# Fitting an antibody Fv to a DUF2635 domain-containing protein

How does an antibody grip a surface where nonpolar side chains, exposed backbone and charges of both signs lie close together? Nonpolar patches call for a complementary shape, backbone groups need well-aimed hydrogen bonds, and charges are costly to strip of water. This is the problem posed by our target, a DUF2635 domain-containing protein from Rhodospirillaceae, whose sequence here may represent just one domain.

Target sequence: MFVIPAPAGADLPGTHLRVLDPDTGRALPETGAEVPATPYWLRRLAEGDVIVPAPARPRKSAQE

Starting Fv, heavy and light variable domains: VH: EVQLVESGGGLVQPGGSLRLSCAASGFTVYNRRIHWVRQAPGKGLEWVASIHALLELTSYADSVKGRFTISADTSKNTAYLQMNSLRAEDTAVYYCARRRPRPRGEPIDVPNKAFAYWGQGTLVTVSS VL: DIQMTQSPSSLSASVGDRVTITCRASQSISSDVAWYQQKPGKAPKLLIYSDSNLQSGVPSRFSGSRSGTDFTLTISSLQPEDFATYYCQQDYGDLVTFGQGTKVEIK

Modelled complex:
């Protein structure tokens, strides 16, 4: 599943959490990475430490 | 900026139904648990329900199980609380809430269960 | 089922007083507690999370501690803006439980 590290703090746009990937030993890229659906990553989703980009949906006026 | 705005409260007869809305901005409802917490007039806080839309996880307090249904519409970035078979003891201000964001650098093993974001509340009055 | 018994239910204090509020969990299992301040007509405001961690923007006169199943919120020197009702909170599994509240009033 593709995940992005969640934004850090409410008042700091463009700042993301540093979420360690236990398989690589490095933080996830701010642009995201493909990760396995392990208990570790499911917990990161449940805690809000990582997010899945919402599926793109055309707006009514933008369907053209 | 994270905001939560409740709506849909009002006066309803016992046995009736209402649907509350929690419109979110500054984050996606898809990726975050949304909680409902209520407070009866002059009383304390009571947790009601939660939803994690992505993981399809819902939980309910025993006091509302079978009568209330929590849901989310990710296209509207909004959570809902459908309240059926309403009783006088359901009279309360209903808040939606979200857990605090982890600051940059906080270890992920620090518990992240406290509610830092709350809406203004919407009043539900159940009376004949 | 875990119950949170908060004490006292109310107290009267003067500006400058040290105030202590306690929550007791009904089970001896390890759990993390949060503390909230609420003023009339307002939503609760988070003060302390994970027993003792100060939420950003909260004055350092607020502190939290734990001893076994007893969780304590302390205000080291009460200020005029601290007259409010205080709640503790914990999670057990997917369920969330609040204490009954402690109203802190001016003496």
């Amino acid at each position: 599943m593709f995940v992005i590290p969640a934004p850090a703090g409410a008042d700091l746009p463009g700042t993301h959490l540093r979420v360690l990937d236990p398989d690589t030993g490095r933080a996830l890229p701010e642009t995201g990475a493909e990760v396995p659906a392990t208990p570790y990553w499911l917990r990161r989703l449940a805690e809000g430490d990582v997010i899945v980009p919402a599926p793109a949906r055309p707006r009514k006026s933008a369907q053209e | 900026e994270v905001q939560l705005v409740e709506s849909g409260g009002g006066l309803v007869q016992p046995g009736g139904s209402l649907r509350l809305s929690c419109a979110a901005s500054g984050f996606t409802v898809y990726n975050r648990r949304i909680h409902w917490v209520r407070q009866a007039p002059g009383k304390g806080l009571e947790w009601v329900a939660s939803i994690h839309a992505l993981l399809e996880l819902t939980s309910y307090a025993d006091s509302v199980k079978g009568r209330f249904t929590i849901s989310a519409d990710t296209s509207k970035n909004t959570a809902y609380l459908q309240m059926n078979s309403l009783r006088a003891e359901d009279t309360a201000v209903y808040y939606c809430a979200r857990r605090r964001p982890r600051p940059r650098g906080e270890p992920i093993d620090v518990p992240n269960k406290a509610f830092a974001y709350w809406g203004q509340g919407t009043l539900v009055t159940v009376s004949s | 089922d875990i119950q949170m018994t908060q004490s006292p239910s109310s107290l009267s204090a003067s500006v400058g007083d040290r105030v202590t509020i306690t929550c007791r969990a009904s089970q001896s299992i390890s759990s993390d507690v949060a503390w909230y301040q609420q003023k009339p007509g307002k939503a609760p405001k988070l003060l302390i999370y994970s027993d003792s961690n100060l939420q950003s923007g909260v004055p350092s006169r607020f502190s939290g501690s734990r001893s076994g199943t007893d969780f304590t919120l302390t205000i080291s020197s009460l200020q005029p803006e601290d007259f409010a009702t205080y709640y503790c909170q914990q999670d057990y599994g997917d369920l969330v439980t609040f204490g009954q509240g402690t109203k802190v009033e001016i003496k």

Residues are numbered sequentially along each chain, without an antibody numbering scheme. All structures and changes in binding described here are computed, and none is measured.

The site spans a helical stretch around target L45 and A46, the loop that follows it, and loops nearer the N-terminus. In the starting model the heavy chain supplies the contacts. CDR-H1 lies along target G48, I51 and V52, CDR-H2 meets the helix, and CDR-H3 reaches toward target G9, L17, E30 and D49. Each mutant is made from, and compared with, the best design so far, which we call the working design.

## Heavy R104K

Heavy R104K is classed as neutral for predicted affinity. In CDR-H3, the arginine hydrogen-bonds to the backbone of target H16 and forms a salt bridge with target E30, but it also rests against the similarly charged target R18. Lysine gives these up and settles against target A8. The pose shifts, and heavy R32 loses its packing against target G48.

Lysine keeps the positive charge but has fewer ways to donate hydrogen bonds. The new contact and relief from the nearby like charge may offset the losses. The working design keeps R104.

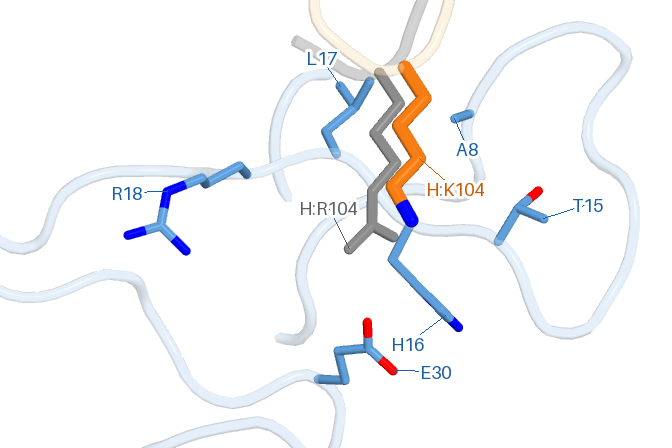
Heavy R104K near target A8, H16, R18 and E30, with the old side chain in gray, the new one in orange and target residues in blue. Only one of the repeated predictions is pictured each time, with dashes for its possible hydrogen bonds; the discussion ignores those that don't recur across predictions.

## Heavy R32Y

With heavy R32Y, the Fv's predicted hold on the target tightens. This CDR-H1 arginine touches target G48 and hydrogen-bonds to its backbone, whereas tyrosine lies against target I51.

An aromatic ring offers isoleucine a broad nonpolar face, and it has no charge to desolvate. At this spot, that seems to be worth more than the lost hydrogen bond. Y32 enters the working design.

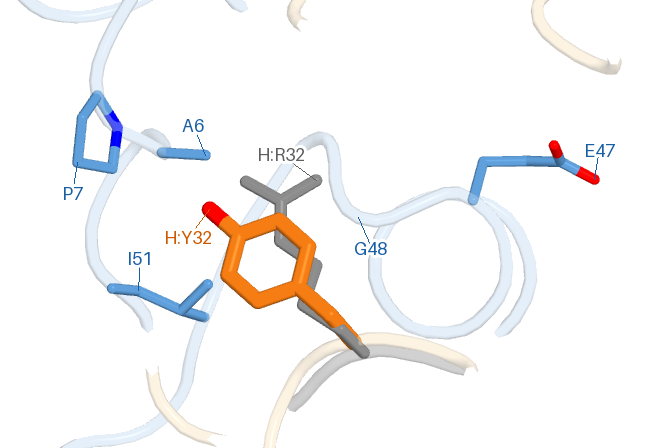
Heavy R32Y beside target E47, G48 and I51.

## Heavy Y30L

With heavy Y30L installed, the Fv is expected to be a better binder. In the working design, this CDR-H1 tyrosine rests on target V52 and P55. Leucine only grazes V52.

The contacts do not explain the gain, since the mutant touches less of the target here. A smaller nonpolar side chain might let the loop seat more comfortably, but that is conjecture. L30 is carried forward.

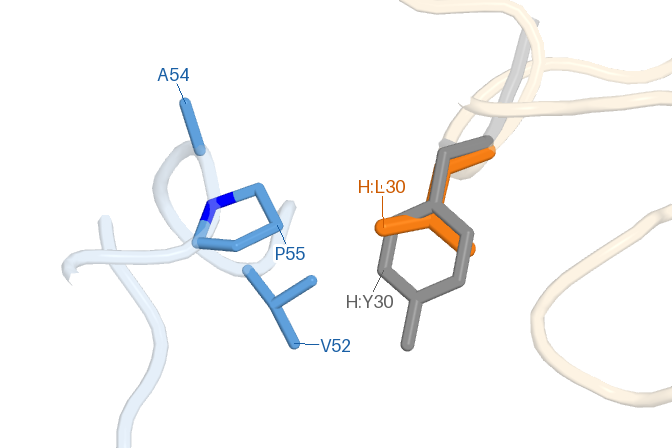
Heavy Y30L beside target V52, A54 and P55.

## Heavy Y32W

The model suggests that heavy Y32W leaves affinity far lower than before. Tyrosine sits against target I51, but tryptophan makes only glancing contact with I51 and G48. Next door, heavy R33 loses its hydrogen bond to the backbone of target A46.

A larger ring helps only if it can lie snugly on the surface. The indole probably fits poorly and disturbs the adjoining part of the loop. Y32 stays.

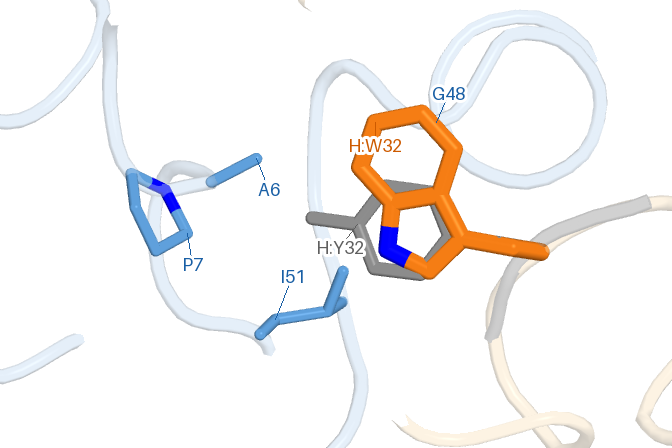
Heavy Y32W near target P7, G48 and I51.

## Heavy N31P

Heavy N31P is classed as strongly reducing predicted affinity. The asparagine, in the middle of the CDR-H1 contact strip, leans on target I51 and hydrogen-bonds to the backbone of target V52. The mutant cannot be placed reliably on the target, so its contacts are unknown.

Proline has neither a side-chain amide nor a backbone NH, and it restricts the loop's shape. Losing the hydrogen bond or distorting the loop could each account for the result. The working design retains N31.

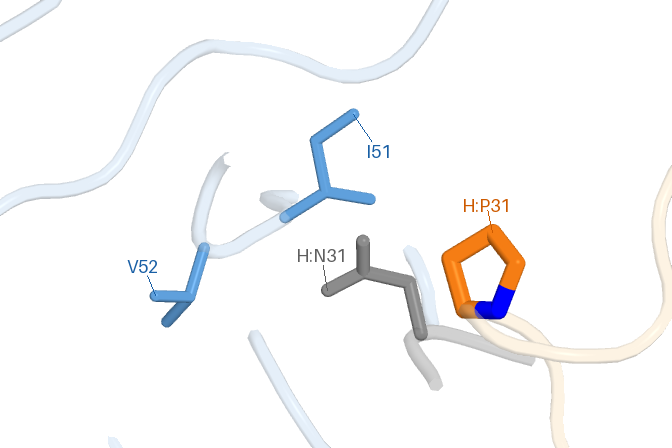
Heavy N31P beside target I51 and V52.

## Heavy L55R

With heavy L55R, the modelled grip loosens sharply. This CDR-H2 leucine covers L45 and A46 on the target helix. With arginine, the model finds no trustworthy arrangement of the complex.

Leucine and alanine side chains offer nothing to compensate a buried charge, so a long, charged residue is plausibly a poor substitute for a nonpolar one here. L55 is kept.

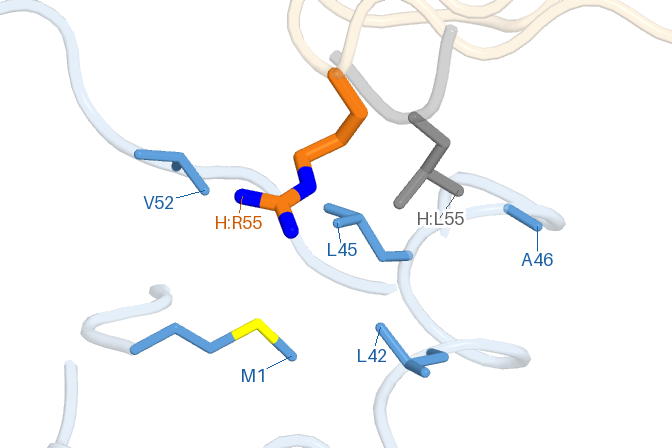
Heavy L55R near target L42, L45 and A46.

## Heavy N31W and H52V

With heavy N31W and H52V installed together, the Fv is predicted to be a far poorer binder. Heavy N31 touches target I51 and bonds to the backbone of target V52. Heavy H52, in CDR-H2, similarly touches target A46 and bonds to the backbone of target L45. The double mutant has no dependable binding mode.

Valine's side chain cannot hydrogen-bond, and tryptophan is unlikely to reproduce the geometry of a small amide. Both loops may therefore lose an anchor, although this mutant cannot tell us how much either mutation matters. Neither is adopted.

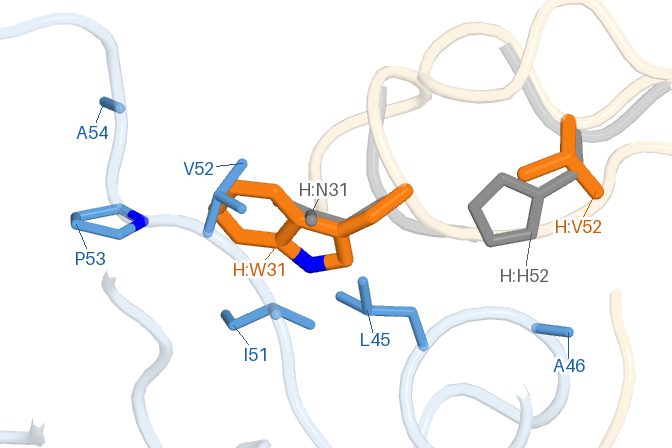
Heavy N31W and H52V laid onto the earlier design's pose, near target L45, A46, I51 and V52.

## Heavy Y32E

The model suggests that heavy Y32E lowers affinity greatly. The tyrosine's contact with target I51 disappears, and glutamate finds no lasting partner. In CDR-H3, heavy R99 loses a salt bridge with target E47 and instead touches target G48 and bonds to its backbone.

Glutamate offers little nonpolar surface to I51 and brings negative charge toward an acidic stretch of the target. Together, the variants at heavy 32 suggest a preference for an uncharged ring of moderate size. Y32 remains.

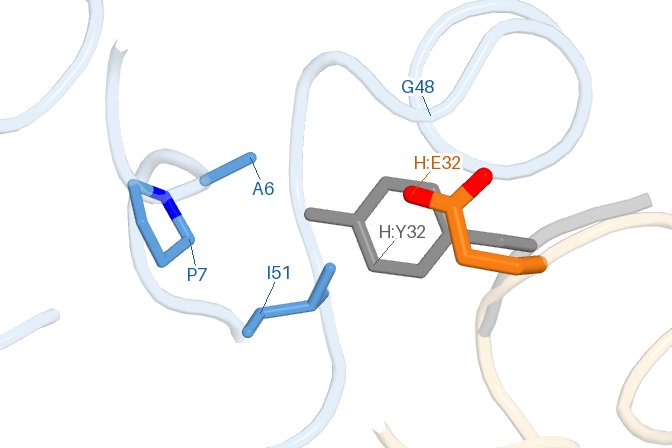
Heavy Y32E near target A6, P7, G48 and I51.

## Heavy N31F

Heavy N31F falls among the mutations predicted to reduce affinity severely. Asparagine's contact with target I51 and its bond to the backbone of target V52 give way to a complex that cannot be modelled with confidence.

Phenylalanine might look attractive beside isoleucine and valine, but its ring cannot hydrogen-bond as the amide does. Unlike proline, it puts no special restriction on the backbone, so the shared loss of a compact polar side chain is the simplest reading of both results. N31 stays.

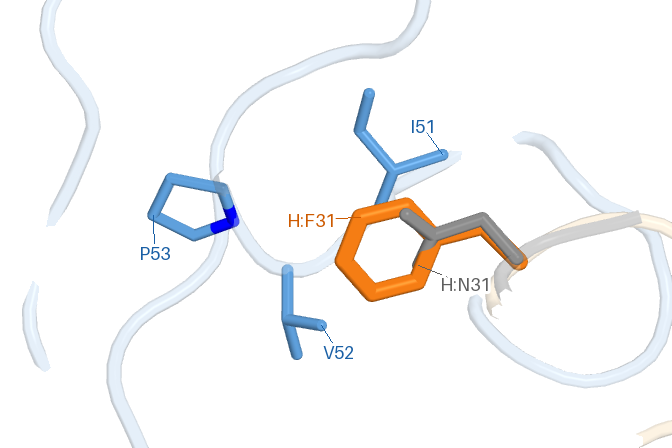
Heavy N31F laid onto the earlier design's pose, beside target I51, V52 and P53.

## Heavy L55T

With heavy L55T, the computed hold on the target weakens greatly. Where leucine covers target L45 and A46, threonine just brushes L45. The bond from heavy R33 to the backbone of target A46 also goes, as does the salt bridge from heavy R99 to target E47.

Threonine is shorter and more polar than leucine. The losses in other loops suggest that this nonpolar contact helps seat the whole Fv against the helix. The working design keeps L55.

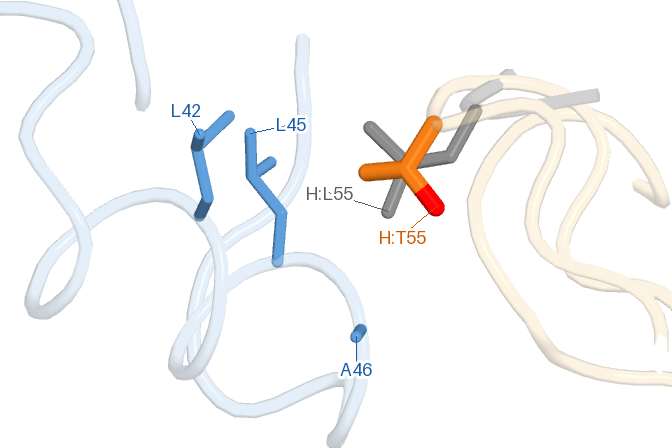
Heavy L55T beside target L42, L45 and A46.

## Heavy R104E

With heavy R104E installed, the Fv is expected to bind much less well. In the working design, the arginine bonds to the backbone of target H16 and lies against target R18 despite their like charges. Glutamate touches target L12 instead, and heavy R33 loses its bond to the backbone of target A46.

Reversing the charge produces no salt bridge with R18. Since lysine is tolerated in the starting design, positive charge may matter more than any particular contact, perhaps because target E30 is nearby. R104 is retained.

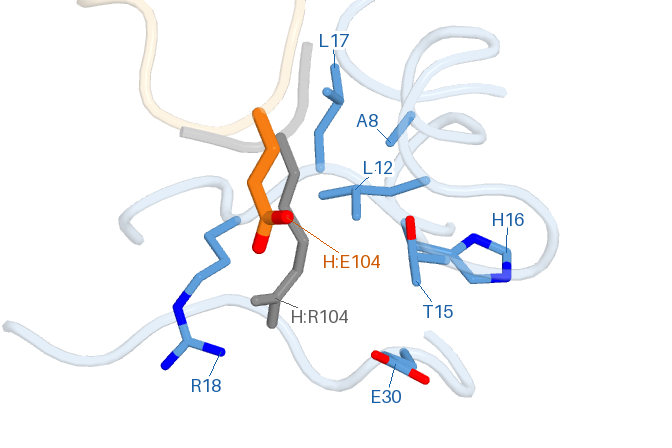
Heavy R104E near target L12, H16, R18 and E30.

## Heavy L55V

The model suggests that heavy L55V leaves affinity lower than before. Valine still meets target L45 and A46, as leucine does, and heavy H52 gains a contact with L45.

The contacts alone do not account for the decline. Valine is shorter and branches closer to the backbone, so it may cover the same residues less fully. Its milder penalty compared with threonine fits a preference for nonpolar surface. L55 stays.

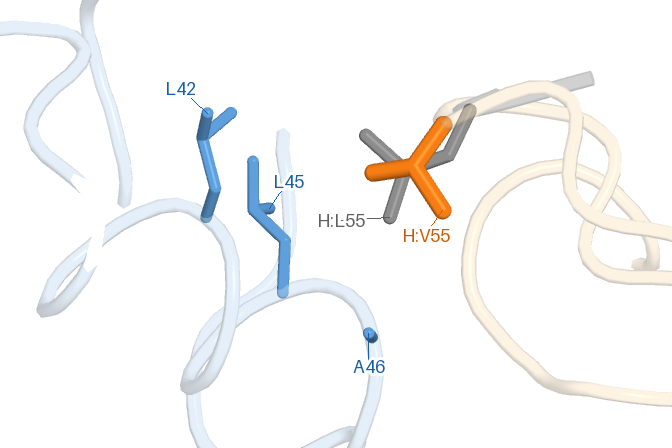
Heavy L55V next to target L42, L45 and A46.

## Heavy R99Q

Heavy R99Q is classed as enhancing predicted affinity. The CDR-H3 arginine forms a salt bridge with target E47, while glutamine hydrogen-bonds to that residue's backbone.

A salt bridge is not automatically the better interaction, because both charges must shed some water to form it. A neutral amide may pay less of that cost, and the backbone offers a less mobile partner than a glutamate side chain. Q99 joins the working design.

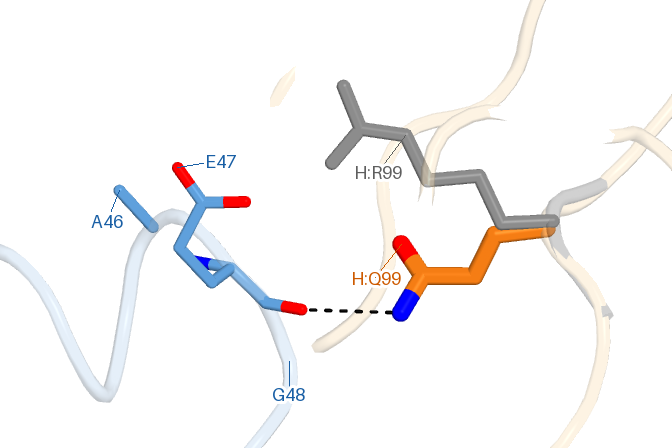
Heavy R99Q beside target A46, E47 and G48.

## Heavy L55V with Q99 in place

With heavy L55V in this updated design, the predicted hold loosens. Leucine touches target L45 and A46, but valine now reaches only A46.

The lost contact supports the idea that valine is too short, and the preference for leucine holds with either residue at heavy 99. The working design keeps L55.

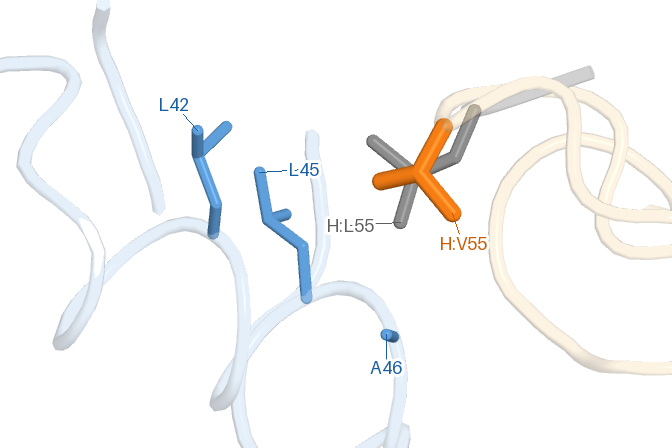
Heavy L55V in the Q99 design, near target L42, L45 and A46.

## Heavy T28E and I108L

With heavy T28E and I108L installed, the Fv is predicted to be a stronger binder. In CDR-H1, T28 has no persistent target contact, whereas glutamate rests against target A54 and forms a salt bridge with target R57. In CDR-H3, leucine keeps the isoleucine's contact with target D49 and exchanges target R44 for V19.

The glutamate extends the interface to a complementary charge, and leucine's different branching brings it to a nonpolar partner. Either or both could supply the gain, since neither is tested alone. Both are carried forward.

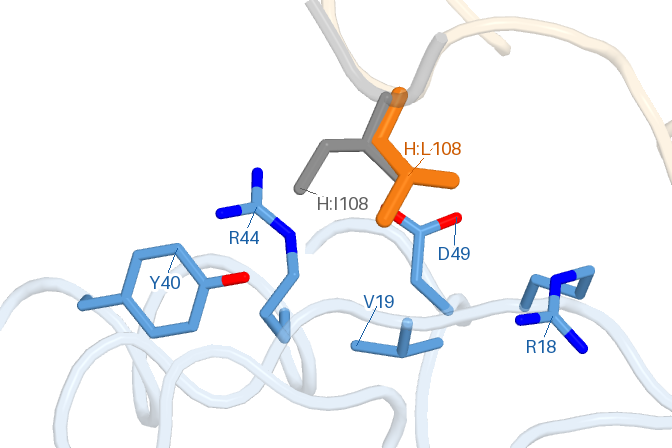
Heavy I108L among target V19, Y40, R44 and D49.

## The final design

The best design overall carries heavy T28E, Y30L, R32Y, R99Q and I108L, with the light chain unchanged. It is predicted to bind far better than the starting Fv, and its interface is modelled with confidence.

Final sequence: VH: EVQLVESGGGLVQPGGSLRLSCAASGFEVLNYRIHWVRQAPGKGLEWVASIHALLELTSYADSVKGRFTISADTSKNTAYLQMNSLRAEDTAVYYCARQRPRPRGEPLDVPNKAFAYWGQGTLVTVSS VL: DIQMTQSPSSLSASVGDRVTITCRASQSISSDVAWYQQKPGKAPKLLIYSDSNLQSGVPSRFSGSRSGTDFTLTISSLQPEDFATYYCQQDYGDLVTFGQGTKVEIK

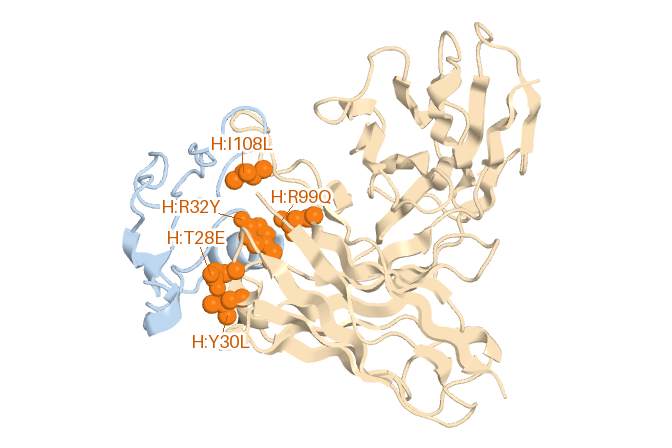
The whole final complex, with the target in pale blue, the binder in pale orange and side chains that differ from the start as orange spheres.

## What this target wants from a binder

The predictions favor well-fitted nonpolar contacts combined with hydrogen bonds to the target backbone. Along target I51 and V52, they favor leucine at heavy 30, the compact amide of asparagine at heavy 31 and tyrosine at heavy 32. At target L45 and A46, they favor leucine at heavy 55. Heavy L54 adds packing there, and heavy R33 and H52 bond to the backbone, although none of these three is tested alone.

Charge is favored selectively. Neutral glutamine is preferred to arginine at heavy 99, facing target E47, while heavy 104 accepts either arginine or lysine. The final model also pairs heavy R102 with target D49. Heavy E28 beside target R57 and heavy L108 against target V19 are supported as a pair.

The predictions argue against proline or a bulky ring at heavy 31, tryptophan or a charged residue at heavy 32, a shorter, polar or charged residue at heavy 55, and glutamate at heavy 104.